# Editing a minibinder against a HEAT repeat protein

The target, a HEAT repeat domain-containing protein from Pseudomonadota, poses a problem of mixed chemistry. Its largely helical site sets aspartates and glutamates beside arginines, amides and patches of nonpolar side chains. A binder must cover the nonpolar surface while supplying partners for any polar groups it cuts off from water.

Target sequence: MLTLLNMIGKSFEELAALFFCEVSDDDDYYDVLACNLAQAHRKQLLPMLDCLSPKRLRAAICGLGLAGVVESEAVILGYLLHTEPLVVAAAIDALRRIGYVDWSGVEPCLHHSSPYVRGAALRFAKAGLRGGALAILREALNDQDAVVRQNALDEMEGLTTASDLEWIMPFLRDESAEVRAAAASLIEAIKR

Starting minibinder, 64 residues: MKKKLIRIVEKVKVKGDVEKAKEKWFKIFDELLKDEEDKKRWKIEADKNYLNVWQIILVLTVDV

Structure prediction before any mutation:
Amino acid sequence: MLTLLNMIGKSFEELAALFFCEVSDDDDYYDVLACNLAQAHRKQLLPMLDCLSPKRLRAAICGLGLAGVVESEAVILGYLLHTEPLVVAAAIDALRRIGYVDWSGVEPCLHHSSPYVRGAALRFAKAGLRGGALAILREALNDQDAVVRQNALDEMEGLTTASDLEWIMPFLRDESAEVRAAAASLIEAIKR
Amino acid sequence: MKKKLIRIVEKVKVKGDVEKAKEKWFKIFDELLKDEEDKKRWKIEADKNYLNVWQIILVLTVDV
């Protein structure tokens, strides 16, 4: 039996009590609670976001994205300026999941100091621009951080063809094992 | 009168091949969901989280 079914019909107070309890080290536990809060109790959740610790704010934003809470768009956009990079990264992913498509709103995040924020911006670019993201993804292969190079290769799936192999293949020799694996996976997908 | 749809989300971190993990978790959840109506209303997604970790996300829509 899935533990998540036990949250059906719970009040805001009951779910909030669980959400603030320090019972798990697993960030997925809090993300799922936040999704249930966002799904059933968004009117109570939304006004409290500015009072949350960065850790719980990140989870709440994730939950709003997973639950598809489109009316949280403007609030989540404001969190792109948050000082905690992991909040910013979660905000970008949540905007993508609720169907926000305005690249100009997220584009500055390509230059964020955090590689996790830059990586989230690439995932956003692919979802919103589709084939138009390829130039952005290719430029991201020059990033100093392997997280960003890995995301760039992952997001190229379905956008690249055999004619692109010449400039993809050098990443089979990237210093990062994760980047090498992403390149191998992409090349395999192209050749199929 | 309102049809309440509850989106059940389960998230599991992935090690290794994402497509193989999707197949593995599909089988696991298919066996755990005994109700045939639940089997028709669930889907499995793969997405990266805020720390660049691949995760399997189970989405189940239930009428209440």

All structures and outcomes here are computed predictions, and none has been measured. Each step edits the incumbent, the best design so far, and is judged against it.

## Step 1: L51D

The binder is altered by L51D, and its predicted grip tightens. The loop leucine rests against target L86. Aspartate gives up that contact and sits near target D27, a like charge, so local chemistry does not explain the gain.

The pose also shifts. In strand 1, binder K4 gains hydrogen bonds to target Q39 and L66, and binder L5 meets target L5, while binder R7, I8 and V9 lose contacts. The benefit may come from this reseating. L51D is carried forward.

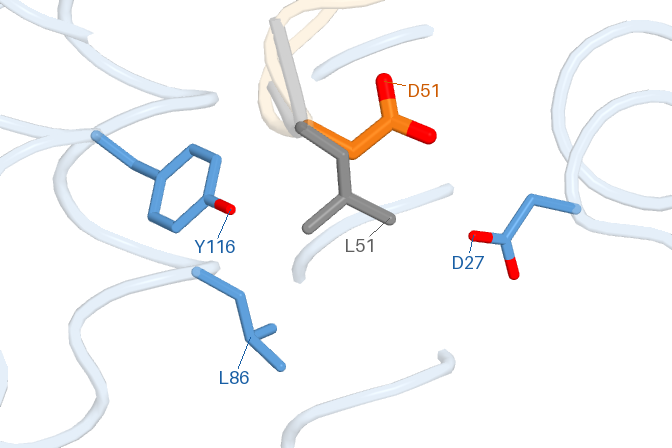
L51D near target D27, L86 and Y116, with the old side chain gray, the new one orange and target residues blue. In every panel, a dashed line is a polar contact in that particular model; the discussion ignores those that don't recur across predictions.

## Step 2: R7L and L32Y

In this binder, R7L with L32Y does not appreciably alter predicted binding. Leucine at position 7 lies against target L4 as arginine does, suggesting that this contact needs no charge. Binder position 32, in the helix, has no lasting contact with the target as either residue. The incumbent stays.

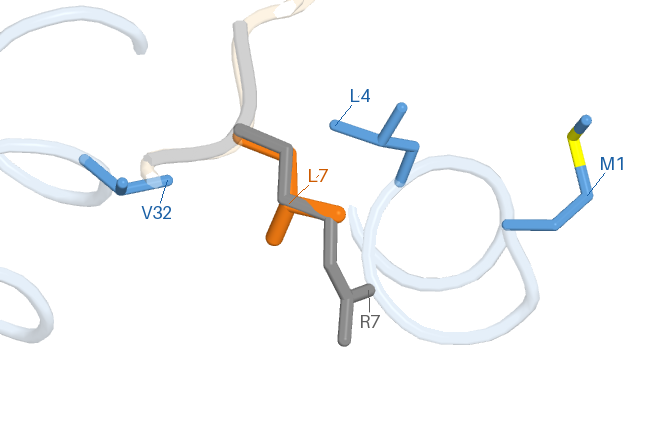
R7L beside target M1, L4 and V32.

## Step 3: K11S

Against the target, the K11S variant is predicted to perform far worse than the incumbent. The strand 1 lysine lies along target D28 and forms salt bridges with target D26 and D28. Serine only grazes target D28 and V32, and the pose shifts, costing binder K4 its hydrogen bonds. A short, neutral side chain probably lacks the reach and charge to hold this acidic patch. K11 is retained.

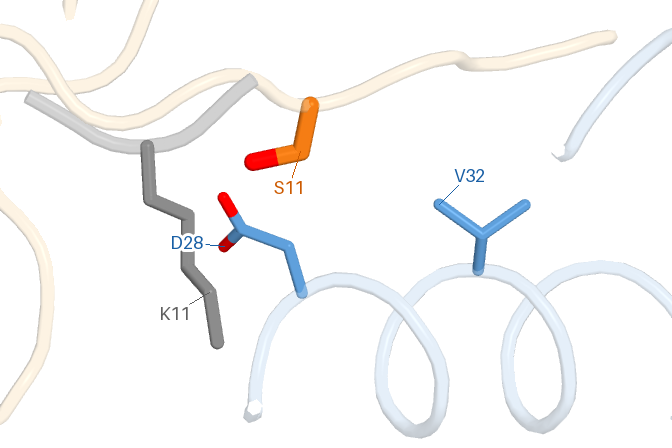
K11S near target D28 and V32, with the old binder laid onto the new pose.

## Step 4: K4Q and N49Q

With K4Q and N49Q, the modelled grip loosens sharply. Binder K4 hydrogen-bonds through its backbone to target Q39 and also bonds to the backbone of target L66, whereas glutamine merely brushes Q39. In strand 2, binder N49 hydrogen-bonds to target D31 and, through its backbone, to target R123. Its replacement hardly meets D31.

Glutamine carries asparagine's amide one carbon farther out, which may spoil the geometry, but either edit could cause the loss. Both are discarded.

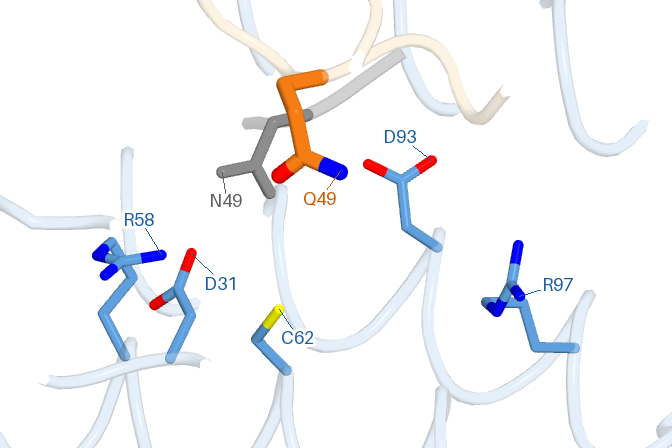
N49Q among target D31, R58, C62, D93 and R97.

## Step 5: L5W and D47E

Together, L5W and D47E reduce predicted binding. In strand 1, leucine nestles against target L4, L5 and I8, while tryptophan exchanges target L5 for N36. In strand 2, glutamate preserves aspartate's salt bridges to target R96 and R97. Elsewhere, binder K11 loses its bridge to target D26. The larger side chains may disturb the fit, though their effects cannot be separated here. Neither is kept.

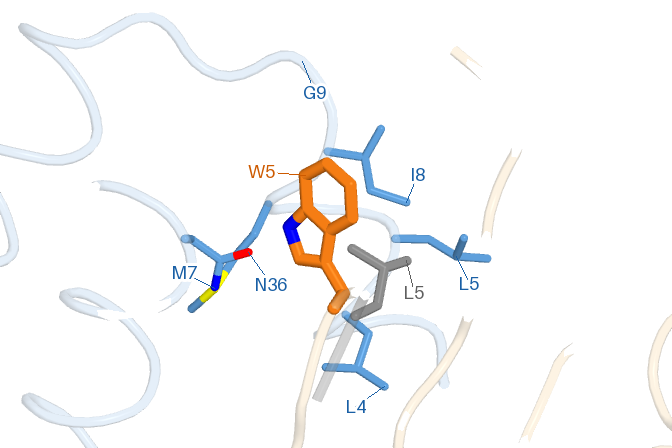
L5W near target L4, L5, I8 and N36.

## Step 6: R7I and K48Y

The variant with R7I and K48Y is predicted to fare far worse than the incumbent. Isoleucine maintains the contact with target L4. In strand 2, binder K48 forms a salt bridge to target D154 and a hydrogen bond to target N151, despite lying near the target's positive R123.

Tyrosine still touches these residues but offers D154 a hydrogen bond in place of a charge pair. That is a plausible cause, although an effect of the branched isoleucine cannot be excluded. The incumbent stands.

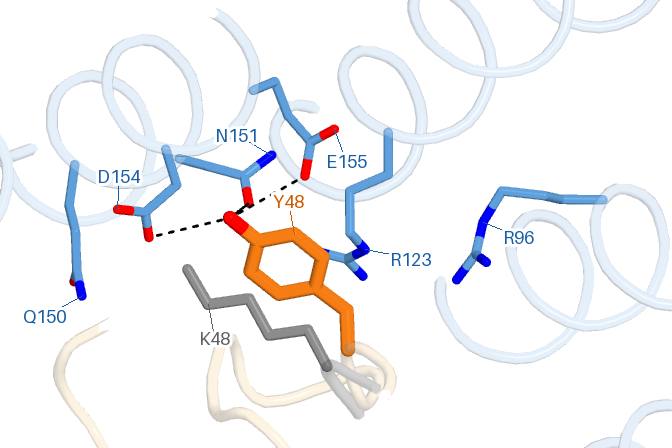
K48Y among target R96, R123, N151 and D154.

## Step 7: K3Y and G16A

The binder takes on K3Y and G16A, and its computed hold strengthens. Lysine in strand 1 only skims target Q39 and A40, whereas tyrosine, with its broad ring, settles against them. Position 16, in the binder's helix, makes glancing contact with target S185 before and after.

Alanine favors helices more than glycine does, so it may steady this region, where binder V14 now reaches target E178. The step does not divide the credit, and both edits are carried forward.

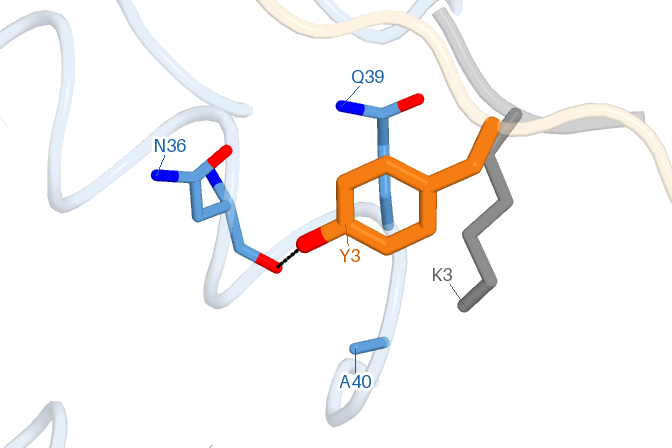
K3Y beside target N36, Q39 and A40.

## Step 8: A16G

In this binder, A16G greatly reduces predicted binding. The only direct loss is a faint contact with target S185, yet the pose shifts: binder Y3 leaves target Q39 and A40, and binder K4 loses its backbone bond to Q39.

This reversal isolates position 16, showing that alanine matters with Y3 present. Its methyl group probably acts through the binder's conformation more than through direct contact. A16 remains.

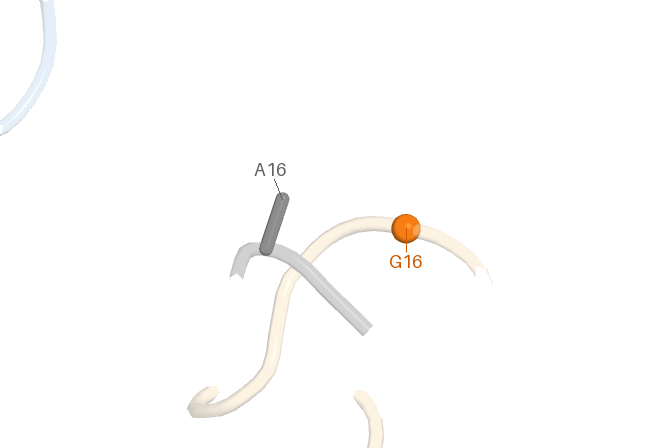
A16G with the old binder laid onto the new pose and no target residue close enough to draw.

## Step 9: R7L

The R7L variant performs on par with the incumbent in the prediction. Either side chain leans on target L4. Tested alone, the edit supports the inference that arginine contributes its hydrocarbon stem here, a job leucine can also do. R7 stays.

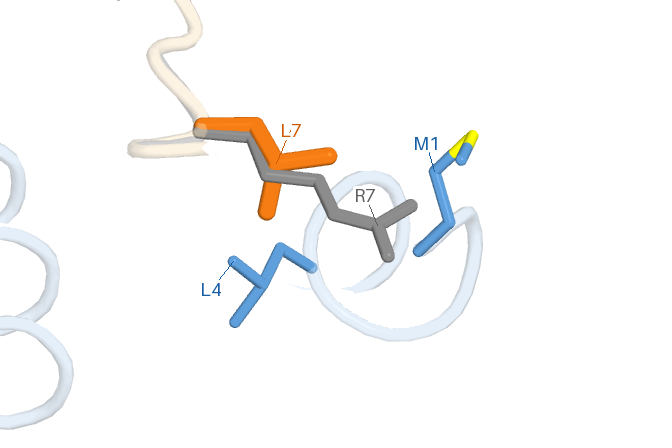
R7L next to target M1 and L4.

## Step 10: I6V

The edit I6V leaves the expected grip much as it was. Valine is one carbon smaller but still covers target V32 and C35. Both residues are nonpolar and beta-branched, which suits a strand and may explain the tolerance. The incumbent is unchanged.

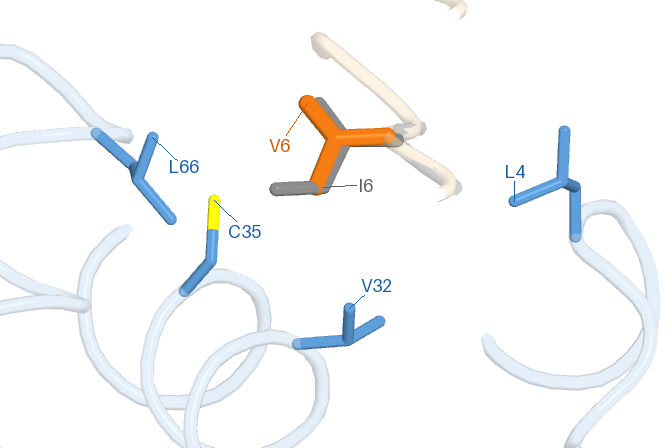
I6V among target L4, V32, C35 and L66.

## Step 11: Y3A and N52D

Combining Y3A and N52D weakens predicted binding. Alanine loses the ring's contact with target A40 and scarcely reaches target Q39. In strand 3, aspartate keeps asparagine's contacts with target Y116, V147 and N151, but trades a hydrogen bond to target Q150 for a salt bridge to target R123.

A new salt bridge thus guarantees no gain. The lost ring, the cost of partly burying a charge, or both may outweigh it. Neither edit is kept.

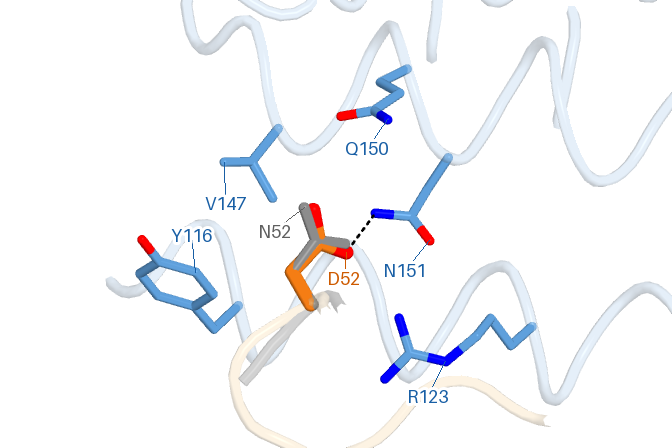
N52D among target Y116, R123, V147, Q150 and N151.

## Step 12: V14L and W54Y

The variant with V14L and W54Y is computed to be about level with the incumbent. In the loop, leucine touches target E178 and A181 just as valine does. In strand 3, tyrosine's hydroxyl allows a hydrogen bond to target D154, which tryptophan only grazes. Such a bond may simply replace one with water, giving little net benefit. The incumbent holds.

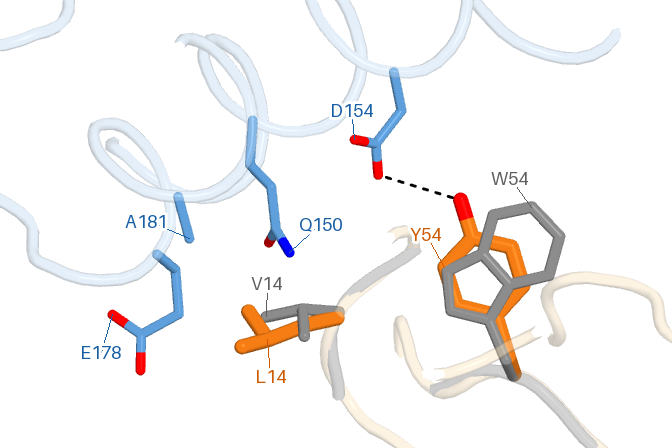
V14L and W54Y near target Q150, D154, E178 and A181.

## Step 13: Y3L and L5W

After Y3L and L5W, the modelled grip is about the same. Leucine at position 3 keeps target Q39 and meets target I8 in place of A40, so a ring appears dispensable in this pairing. Tryptophan preserves position 5's contacts with target L4, L5 and I8.

This tolerance casts some suspicion on D47E in step 5, although the surrounding sequence differs. Neither edit is adopted.

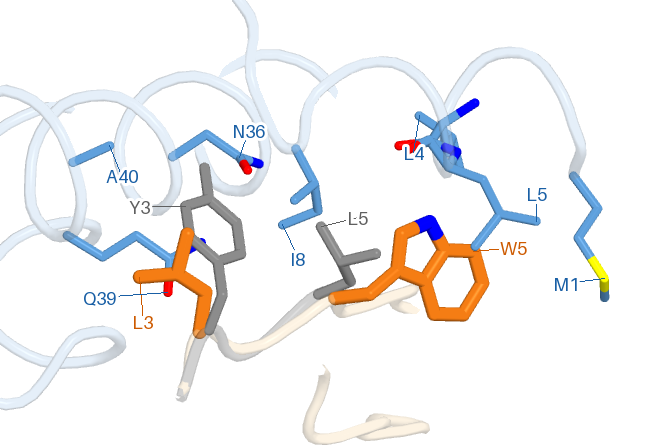
Y3L and L5W near target L4, L5, I8, Q39 and A40.

## Step 14: V14L

On its own, V14L makes little difference to predicted binding. Contacts with target E178 and A181 persist, while neighboring binder K15 loses its hydrogen bond to the backbone of target D154 and settles against target E157. The loop seems to accommodate the extra carbon without profiting from it. V14 stays.

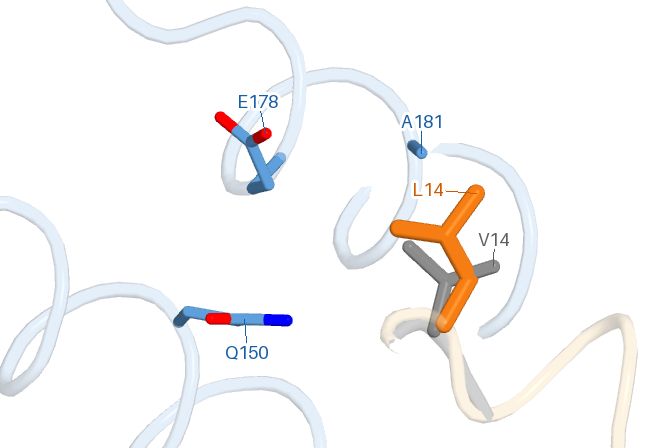
V14L beside target Q150, E178 and A181.

## Step 15: K15R

Against the target, the K15R variant is predicted to roughly match the incumbent. This helix lysine bonds to the backbone of target D154 and pairs with target E157. Arginine does both and adds a salt bridge to D154, while binder R7 loses touch with target L4. Either cation appears to serve this acidic patch, and K15 is retained.

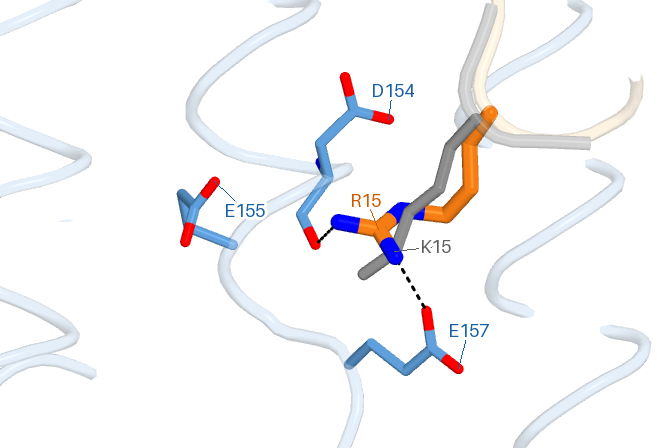
K15R near target D154, E155 and E157.

## Step 16: K11R and V64I

The binder is altered by K11R and V64I, and its predicted hold is essentially unchanged. Arginine keeps the salt bridge to target D28, though it no longer lies snugly along that residue. Position 64, at the binder's end, makes no steady contact either way. Read alongside K11S, this suggests that position 11 needs a long, positive side chain. The incumbent stays.

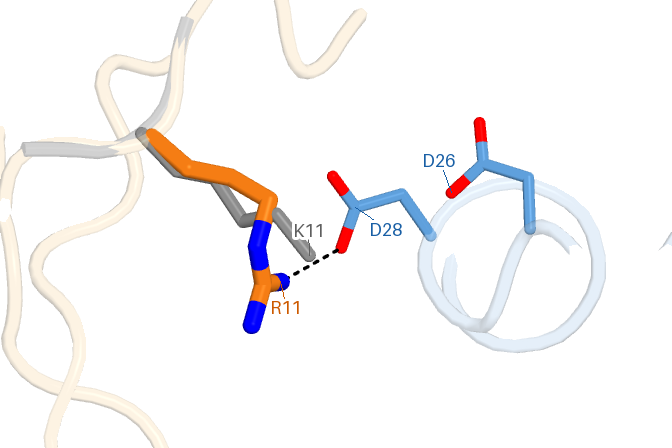
K11R beside target D26 and D28.

## Step 17: Y50W

In this binder, Y50W has little effect on computed binding. The loop tyrosine sits against target R58, C62, A89 and A90, with its backbone hydrogen-bonded to target D93. Tryptophan swaps target C62 for L86 and preserves the rest, so this surface apparently accepts either aromatic side chain. Y50 remains.

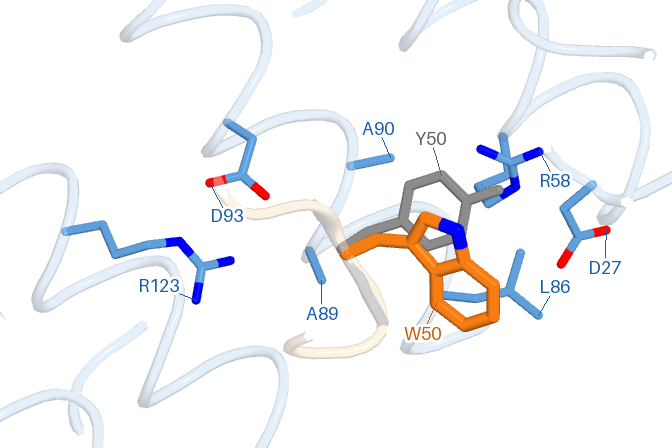
Y50W among target R58, L86, A89, A90 and D93.

## Step 18: W42Q and W54N

The variant with W42Q and W54N is predicted to perform far worse than the incumbent. It cannot be placed reliably on the target, so its contacts are unknown. In the incumbent, W42 in strand 2 has no persistent target contact, and W54 only brushes target D154.

Direct contacts therefore explain little. Replacing large aromatics with smaller amides may undermine the binder's own fold, though neither edit is isolated. Both are discarded.

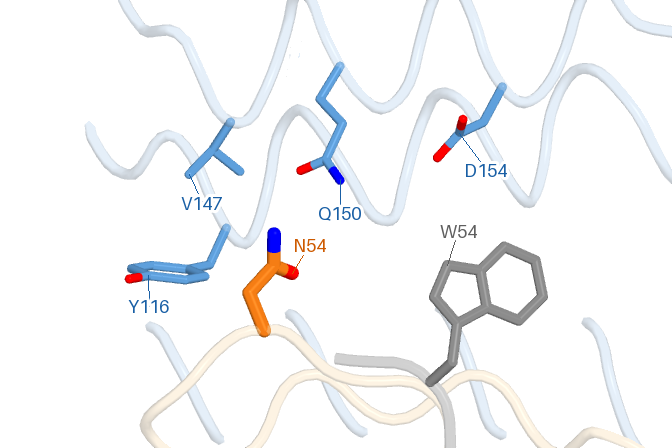
W54N near target Y116, V147, Q150 and D154, with the variant laid onto the earlier design's pose.

## The design with K3Y, G16A and L51D

The best design overall carries K3Y, G16A and L51D. It is predicted to bind far better than the start, and its interface is modelled with confidence.

Final sequence: MKYKLIRIVEKVKVKADVEKAKEKWFKIFDELLKDEEDKKRWKIEADKNYDNVWQIILVLTVDV

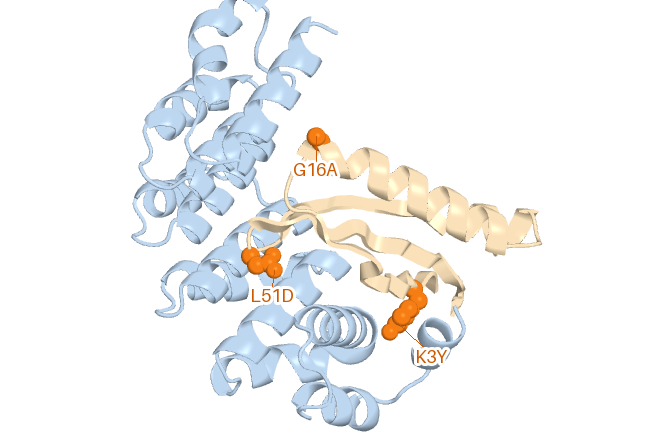
The final complex, with the target pale blue, the binder pale orange and side chains that differ from the start as orange spheres.

## What this target wants from a binder

The predictions favor long, positive side chains facing the target's acids: lysine or arginine at binder position 11 for target D28 and at position 15 for target E157, and probably lysine at position 48 for target D154. The favored design also pairs binder D47 with target R96 and R97, and uses short amides at binder positions 49 and 52 for hydrogen bonds.

Nonpolar binder residues at 5 and 6 cover the target's L4, L5, I8, V32 and C35, and an aromatic at binder position 50 lies over target A89 and A90. These positions tolerate some variation in size. Binder position 3 seems suited to a side chain large enough to rest on target Q39. The predictions also favor alanine over glycine at 16 and aspartate over leucine at 51, probably through shape and pose.

They argue against serine at binder position 11 and glycine at 16. With less certainty, because the edits come in pairs, they discourage removing the charge of binder K4 or K48, lengthening binder D47 or N49, shrinking Y3 while making N52 acidic, and replacing the binder's W42 and W54 with smaller polar residues.